The target was mitochondrial glutaredoxin-2 from Gnathostomata.

Target sequence: MGNSIPTSSGVLSSEACTKFIMDVVSHNCIVIFSKTTCPYCKMAKNVFNDIGAAYKVIELDQHEDGKQLQDVLAAMTGERTVPRVFVNGNCIGGGSATKELHQKGRLVPLIEQCAPCCTGKAESAGRGLPESHKL

Starting nanobody (VHH), numbered sequentially along the chain: QVQLVESGGGLVQPGGSLRLSCAASGFDISKNHMYWVRQPPGKGLEWVSGIVGPDATIIYADSVEGRFTIIRDNDKKMVYLQMTSLKTEDTAVYYCAKGDDQGADNPFDYEGQGTQVTVSS

Co-folded model of the target and the binder:
Amino acid sequence: MGNSIPTSSGVLSSEACTKFIMDVVSHNCIVIFSKTTCPYCKMAKNVFNDIGAAYKVIELDQHEDGKQLQDVLAAMTGERTVPRVFVNGNCIGGGSATKELHQKGRLVPLIEQCAPCCTGKAESAGRGLPESHKL
Amino acid sequence: QVQLVESGGGLVQPGGSLRLSCAASGFDISKNHMYWVRQPPGKGLEWVSGIVGPDATIIYADSVEGRFTIIRDNDKKMVYLQMTSLKTEDTAVYYCAKGDDQGADNPFDYEGQGTQVTVSS
């Protein structure tokens, strides 16, 4: 059986979606796979906003390949639900899990493991995304 | 069984205020995720506000944050949406909804017919 890639009608293969996800989570300390229509996604964003931490958002309902990305996320993490939240390349769960980790004082230490030596992290960059979140 | 009955809609001018009510029965509103959702003319459902999780975390959609307030009264089994500074873009049928799952593709159940809010001069 060949490993055929779907045609260019805006549908990426599962392999291409996996590569996209792995790339974005490896280059950003915090990544939220989200939908604009999702209340729990707003909850997850609020947690990081309250901390003042910069995060990357991928809005699956605005992404051409959002359904395929969500299916790949389900295979990678065991859950298809949004949000899917990654810190330092590791899935920490959804919105409720993110809030619970923060309430228990365990979220900030995970974020701090994304020290400036990590690739693609903006927290040490000149404009200081962390400084803009300190408002 | 589970019933959610919305009321309090009406016609209001831009800048005005309304308070929507949701009477809940057949379940414990204090143990459930409760939402307001709306359907603007010719558009799909969009969430507006919620009280979610075991700690009753309050959340708002960006488009209404600062203007709307969600209130839950566990004793009266009521959920309210206090709306202020209303805009024509807030025109929609508003539904009270019970959430069934965290982050699911279809996170809302609603049981009522909704209440119409029309913001127009």
């Amino acid at each position: 059986m060949g490993n055929s890639i779907p045609t260019s009608s805006g549908v990426l293969s599962s392999e291409a979606c996996t590569k996209f996800i792995m790339d974005v989570v490896s280059h950003n300390c915090i990544v939220i796979f989200s939908k604009t229509t999702c209340p729990y996604c707003k909850m997850a964003k609020n947690v990081f906003n309250d901390i003042g931490a910069a995060y990357k958002v991928i809005e699956l309902d605005q992404h051409e390949d959002g359904k395929q990305l969500q299916d790949v996320l389900a295979a990678m993490t065991g859950e298809r639900t949004v949000p899917r939240v990654f810190v330092n390349g590791n899935c920490i769960g959804g919105g409720s899990a993110t809030k619970e980790l923060h309430q228990k004082g365990r979220l900030v230490p995970l974020i701090e493991q994304c020290a400036p030596c990590c690739t693609g992290k903006a927290e040490s960059a000149g404009r200081g995304l962390p400084e803009s979140h300190k408002l | 069984q589970v019933q959610l009955v919305e009321s309090g809609g009406g016609l209001v001018q831009p800048g005005g205020s309304l308070r929507l009510s949701c009477a809940a029965s057949g379940f414990d509103i204090s143990k459930n995720h409760m939402y307001w959702v709306r359907q603007p003319p010719g558009k799909g459902l969009e969430w507006v506000s919620g009280i979610v999780g075991p700690d009753a975390t309050i959340i708002y959609a960006d488009s209404v944050e600062g203007r709307f307030t969600i209130i839950r009264d566990n004793d009266k089994k009521m959920v309210y949406l206090q709306m202020t500074s209303l805009k024509t873009e807030d025109t929609a049928v508003y539904y009270c909804a019970k959430g069934d799952d965290q982050g699911a593709d279809n996170p809302f159940d609603y049981e009522g017919q909704g209440t119409q809010v029309t913001v127009s001069s």

All structures and effects on binding described here were computed, and none was measured in an experiment.

The first variant carried D105T in the nanobody's CDR3, where D105 formed salt bridges with target K35 and R80 and a hydrogen bond to Q70. The edit was predicted to weaken binding. The variant could not be placed reliably on the target, but a neutral threonine would be unable to make either salt bridge, which may account for the loss. The starting sequence remained the working design.

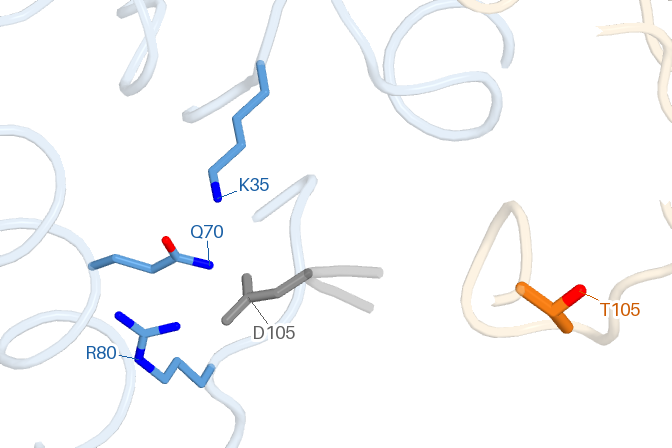
D105T laid onto the earlier design's pose, with the old side chain in gray, the new one in orange and target K35, Q70 and R80 in blue. Here and below, any dashes link polar atoms that lie close in one sampled model; the text counts only contacts that most of the models share.

Q102T/F108L changed two other CDR3 residues. Q102 grazed target Y40 and T81, while F108 had no consistent contact. The modelled interaction got weaker. No dependable binding geometry emerged, and the effect could not be divided between the edits.

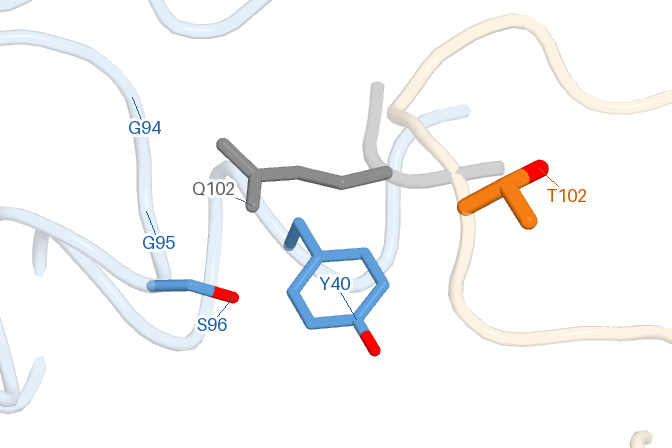
Q102T beside target Y40, G94, G95 and S96.

F108L was then made alone. This variant was also expected to be a weaker binder, and its placement was uncertain. Direct contacts did not explain the result, although the aromatic ring may have helped to hold CDR3 in shape.

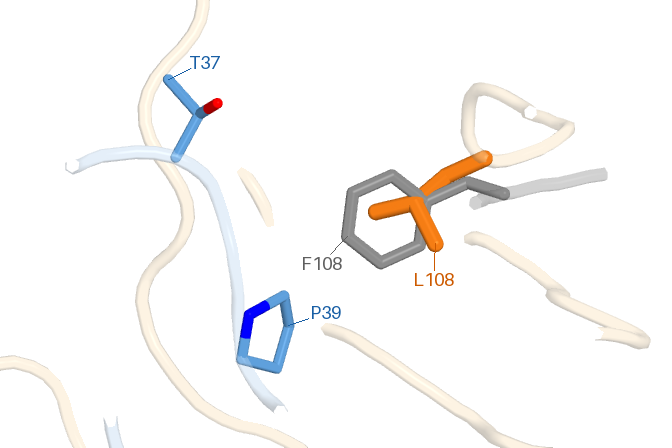
F108L with target T37 and P39.

In H33V/I59E, the CDR1 residue H33 had packed against target Y40 and hydrogen-bonded to it, while I59, just beyond CDR2, had rested on target P39 and M43. Predicted binding weakened, and the complex was not modelled with confidence. Valine has no side-chain group for hydrogen bonding, and glutamate would bring a charge to a nonpolar patch, so either edit could have been responsible.

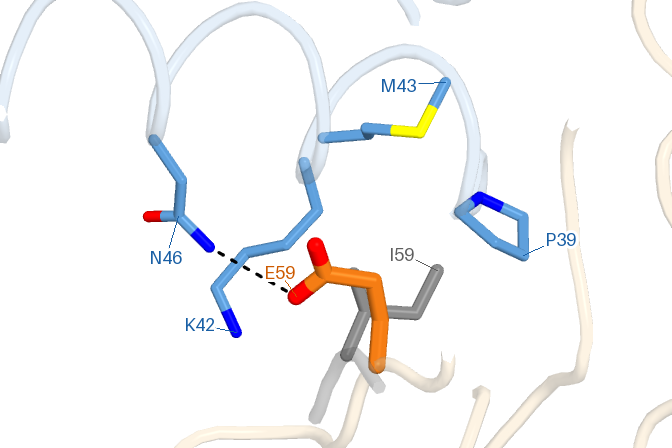
I59E near target P39, K42, M43 and N46.

H33D replaced the same Y40-contacting histidine with aspartate. It was predicted to strengthen binding greatly and became the working design. D33 kept both the packing and the hydrogen bond with target Y40, and the backbone of binder G53 gained a hydrogen bond to that tyrosine, although binder D105 lost its bond to target Q70. A compact hydrogen-bond acceptor may have let Y40 settle more closely between CDR1 and CDR2.

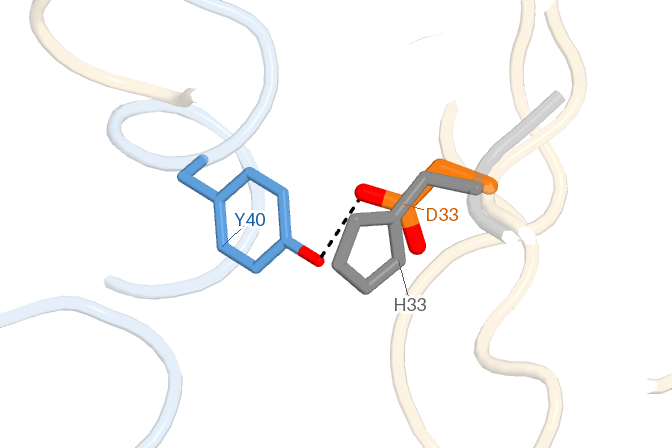
H33D next to target Y40.

D55E/T57N altered CDR2, where D55 hydrogen-bonded to target Q103 and T57 lay against target M43 and K99. The modelled interaction became much weaker. N57 kept both packing partners, but E55 only brushed Q103. The longer acid may have fitted less well, though a contribution from asparagine could not be excluded.

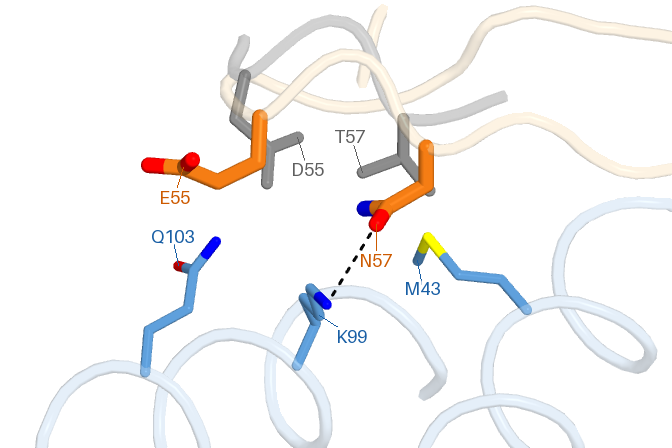
T57N and D55E with target M43, K99 and Q103.

T57L put a larger, wholly nonpolar side chain in place of the threonine beside target M43 and K99. The variant was expected to be a far weaker binder. L57 touched M43 but no longer K99, and binder I59 lost its own contact with M43. Leucine probably disturbed the way these neighboring side chains shared the methionine.

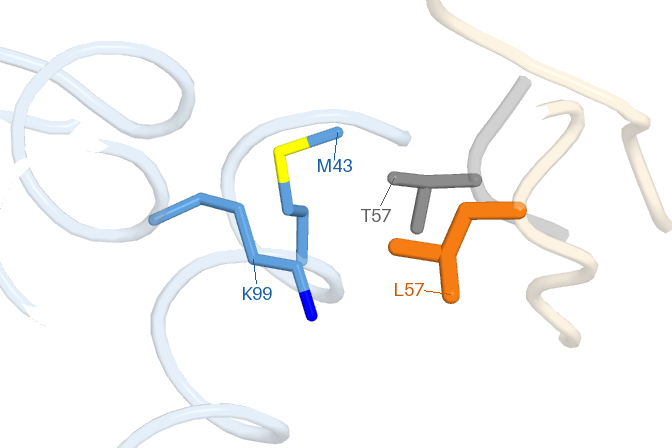
T57L beside target M43 and K99.

D33Y/D55T exchanged the two aspartates that hydrogen-bonded to target Y40 and Q103, respectively. Together the edits were predicted to weaken binding sharply, and no reliable pose was obtained. A bulky tyrosine might have crowded Y40, and threonine removed a negative charge near target K99, but these effects were not separated.

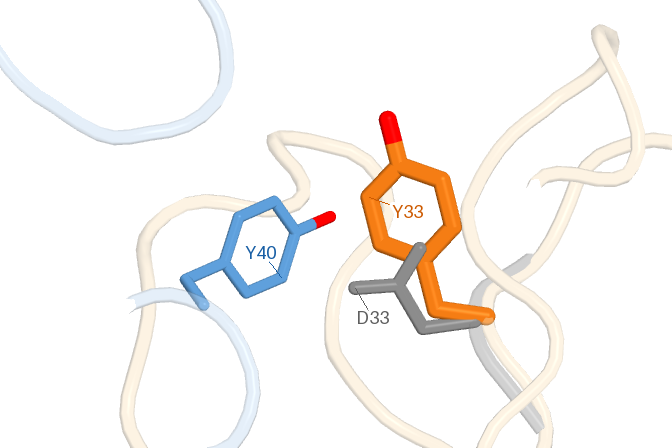
D33Y laid onto the earlier design's pose, with target Y40.

D55E alone lengthened the CDR2 acid that bonded to target Q103. The modelled interaction weakened, though less than with D55E/T57N. E55 retained the hydrogen bond, so the contacts offered no clear explanation. Ordering a more flexible side chain may have carried a cost.

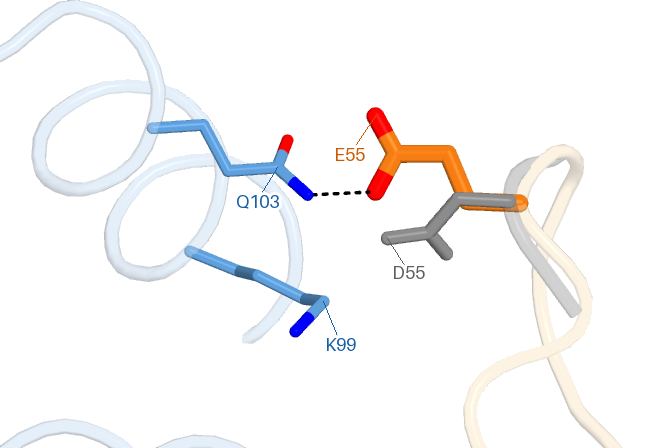
D55E with target K99 and Q103.

Q102E turned a CDR3 amide, which in the working design packed against target Y40, into an acid of similar size. The variant was expected to be a stronger binder, and the edit was carried forward with H33D. E102 stayed against Y40 and added hydrogen bonds to the backbone of target G95 and S96 and to the S96 side chain. Both lie at the start of a helix, where exposed backbone NH groups commonly accommodate a negative charge, and this was the likely source of the gain.

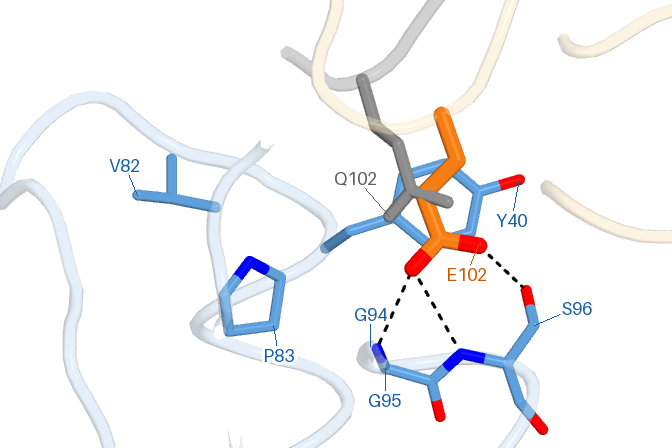
Q102E among target Y40, V82, P83, G94, G95 and S96.

V52L/T57Q enlarged two CDR2 residues, V52 against target Y40 and M43, and T57 against M43 and K99. The pair was predicted to weaken binding. The earlier contacts persisted, while L52 also reached target P39 and Q57 hydrogen-bonded to K99. These additions did not explain the decline, which may have reflected a poorer fit of the larger side chains.

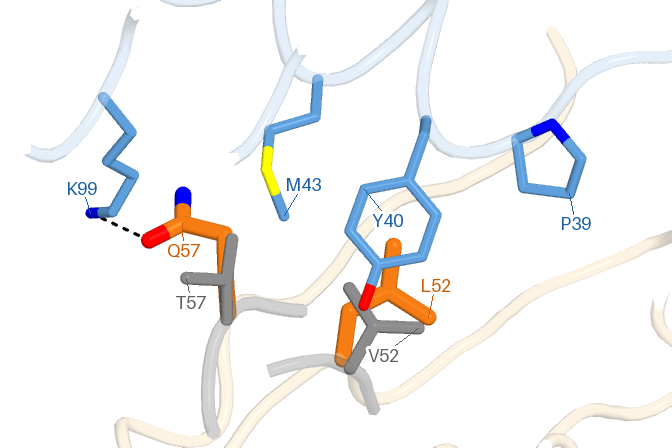
V52L and T57Q with target P39, Y40, M43 and K99.

D101G/G103D effectively swapped an aspartate and a glycine within CDR3. D101 had no persistent target contact, and G103 only skimmed target T81 and V82. The modelled interaction got stronger, and both edits entered the working design. G101 lightly touched target Y40, and D103 made a main-chain hydrogen bond with the backbone of target V82, as G103 had in the starting design. Binder E102 now also packed against target G94, and the backbone of binder A104 bonded to target K35 and Q70. The pattern suggested a better-seated loop, for which neither edit could be credited alone.

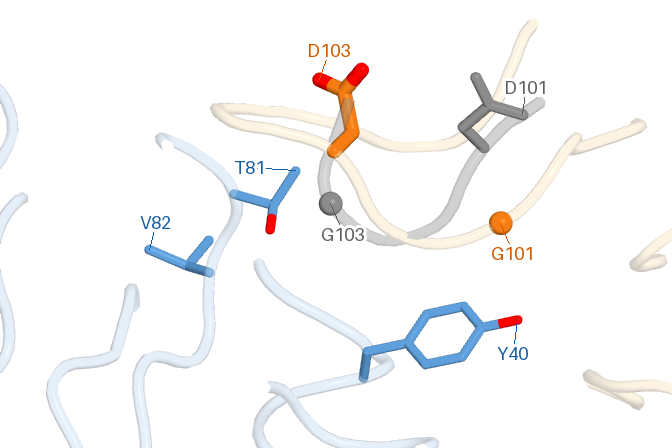
G103D and D101G near target Y40, T81 and V82.

D103S removed the charge from the residue whose backbone paired with target V82. Predicted binding was essentially unchanged, and the working design kept D103. S103 preserved the backbone bond, while binder D105 gained a salt bridge with target R80 and binder F108 lost contact with target P39. The main chain thus seemed to matter more than the charge at this position.

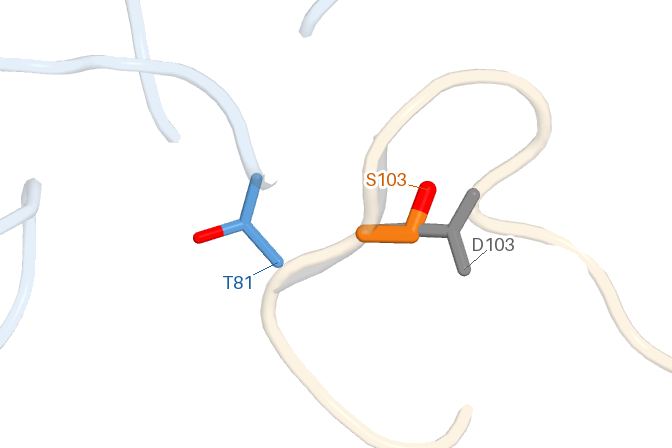
D103S beside target T81.

E102Y substituted an aromatic ring for the glutamate that packed against target Y40 and G94 and bonded to G95 and S96. A weaker interaction was predicted. Y102 found no stable partner, and the backbone bonds from binder D103 to target V82 and from binder A104 to target K35 and Q70 disappeared. The glutamate appeared to anchor the adjoining stretch of the loop.

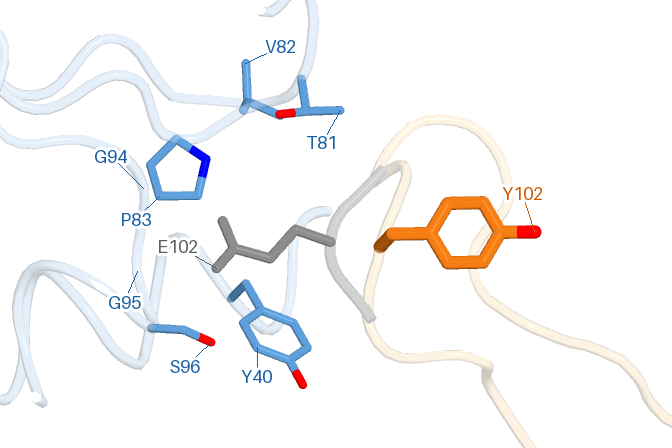
E102Y among target Y40, T81, V82, P83, G94, G95 and S96.

E102V replaced that glutamate with a short, branched, nonpolar residue. This too was expected to give a weaker binder. V102 made only glancing contact with target T81, and the same neighboring backbone bonds were lost. With glutamine, tyrosine and valine all less favorable, the site probably needed both the reach and the charge of glutamate.

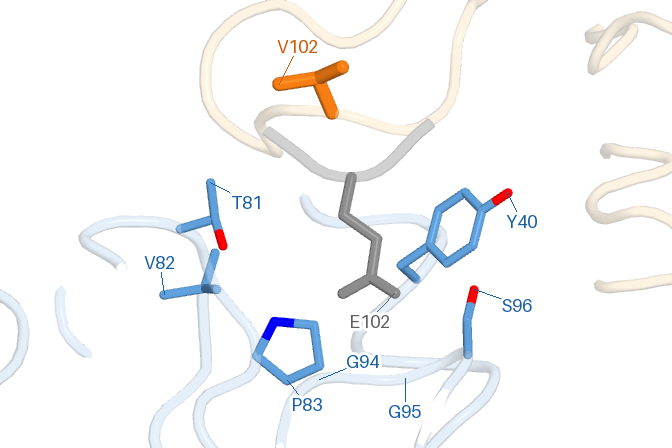
E102V with target Y40, T81, V82, P83, G94, G95 and S96.

G101V/P107L edited two CDR3 residues with distinctive backbone geometry. G101 grazed target Y40, and P107 sat against target P39. The modelled interaction grew weaker. V101 still grazed Y40, but L107 left P39, and binder E102, D103 and A104 lost their respective contacts with target G94, V82 and K35. Removing glycine's flexibility, proline's rigidity or both may have reshaped the loop.

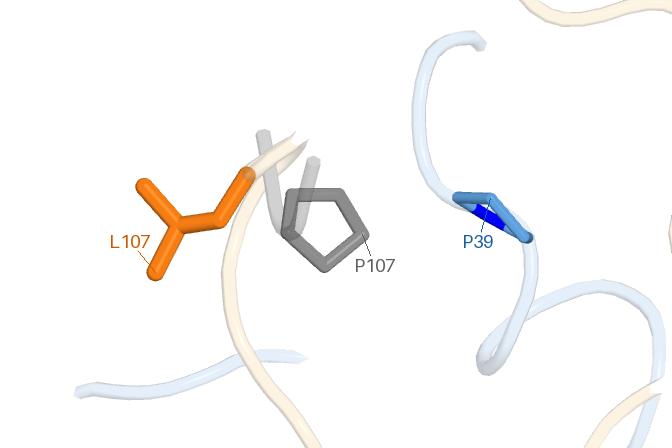
P107L next to target P39.

T57Q/A104E spanned CDR2 and CDR3. In the working design, T57 packed against target M43 and K99 and hydrogen-bonded to K99, while A104 touched target R80 and bonded through its backbone to K35 and Q70. Binding was predicted to weaken greatly. Q57 kept the hydrogen bond to K99 but no longer packed against it. E104 retained alanine's contacts and added a salt bridge with R80, and binder W47 gained a bond to the backbone of target T37. The contacts hardly accounted for so large a loss. T57Q had now appeared in two unfavorable pairs, but neither isolated it.

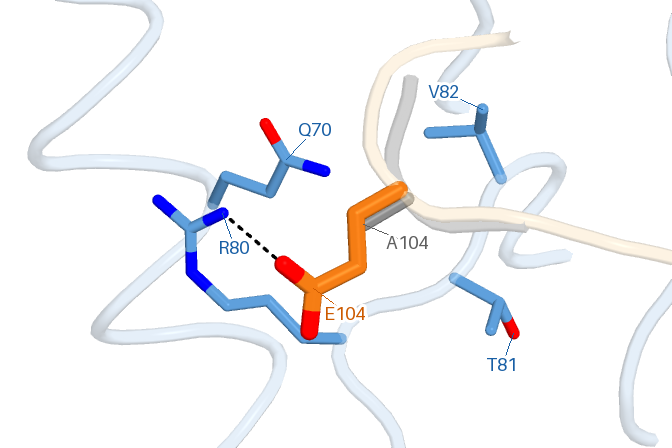
A104E near target Q70, R80, T81 and V82.

Y35W/D103F introduced larger aromatic residues at binder Y35, which followed CDR1 and rested on target P39, and at D103, the backbone partner of target V82. The variant was expected to bind more weakly. Both new rings packed against target P39 and Y40, and the V82 bond survived. However, binder W47 lost contact with target T37 and C38, and binder I59 with P39, suggesting that the added bulk displaced existing packing.

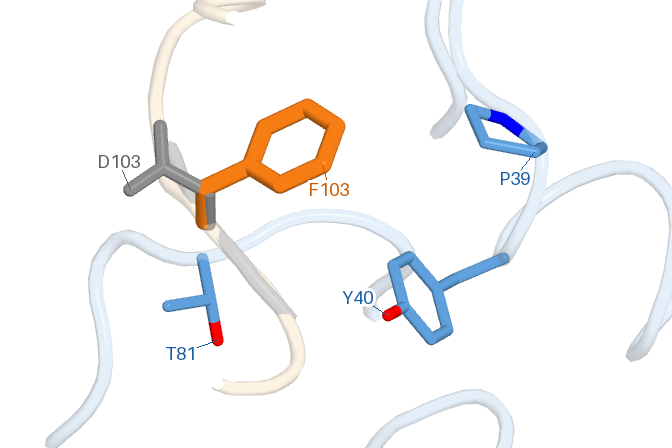
D103F with target P39, Y40 and T81.

The best design overall carried H33D/D101G/Q102E/G103D. Its interface was modelled with confidence, and it was expected to be a far stronger binder than the starting nanobody.

Final sequence: QVQLVESGGGLVQPGGSLRLSCAASGFDISKNDMYWVRQPPGKGLEWVSGIVGPDATIIYADSVEGRFTIIRDNDKKMVYLQMTSLKTEDTAVYYCAKGDGEDADNPFDYEGQGTQVTVSS

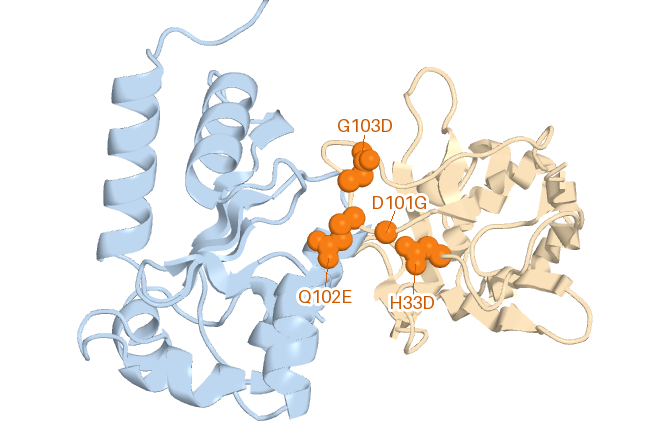
The whole final complex, with the target in pale blue, the binder in pale orange and the side chains that differ from the start as orange spheres.

Taken together, the predictions favored two precisely placed acids on the binder, each supported by a single-edit variant: aspartate at position 33 against target Y40, and glutamate at 102 at the helix start formed by target G95 and S96. They also favored a CDR3 shape that let the backbone of binder residues 103 and 104 bond to target V82, K35 and Q70. That loop carried G101, either aspartate or serine at 103, A104, an aspartate at 105 paired with target K35, and P107 and F108 against target P39.

Around target P39, Y40 and M43, the preferred design used the aromatic and aliphatic side chains of binder Y35, W47, V52 and I59. Short polar residues, D55 and T57, suited the edge formed by target K99 and Q103. Binder D62 and E65 formed salt bridges with target K42, although they, like W47, were never varied.

The predictions argued against lengthening the side chains at binder positions 55 or 57, removing the acid at 102 or 105, and replacing the ring at 108 with leucine. Paired edits also cautioned against extra bulk around target P39 and Y40, where additional contacts did not translate into stronger predicted binding.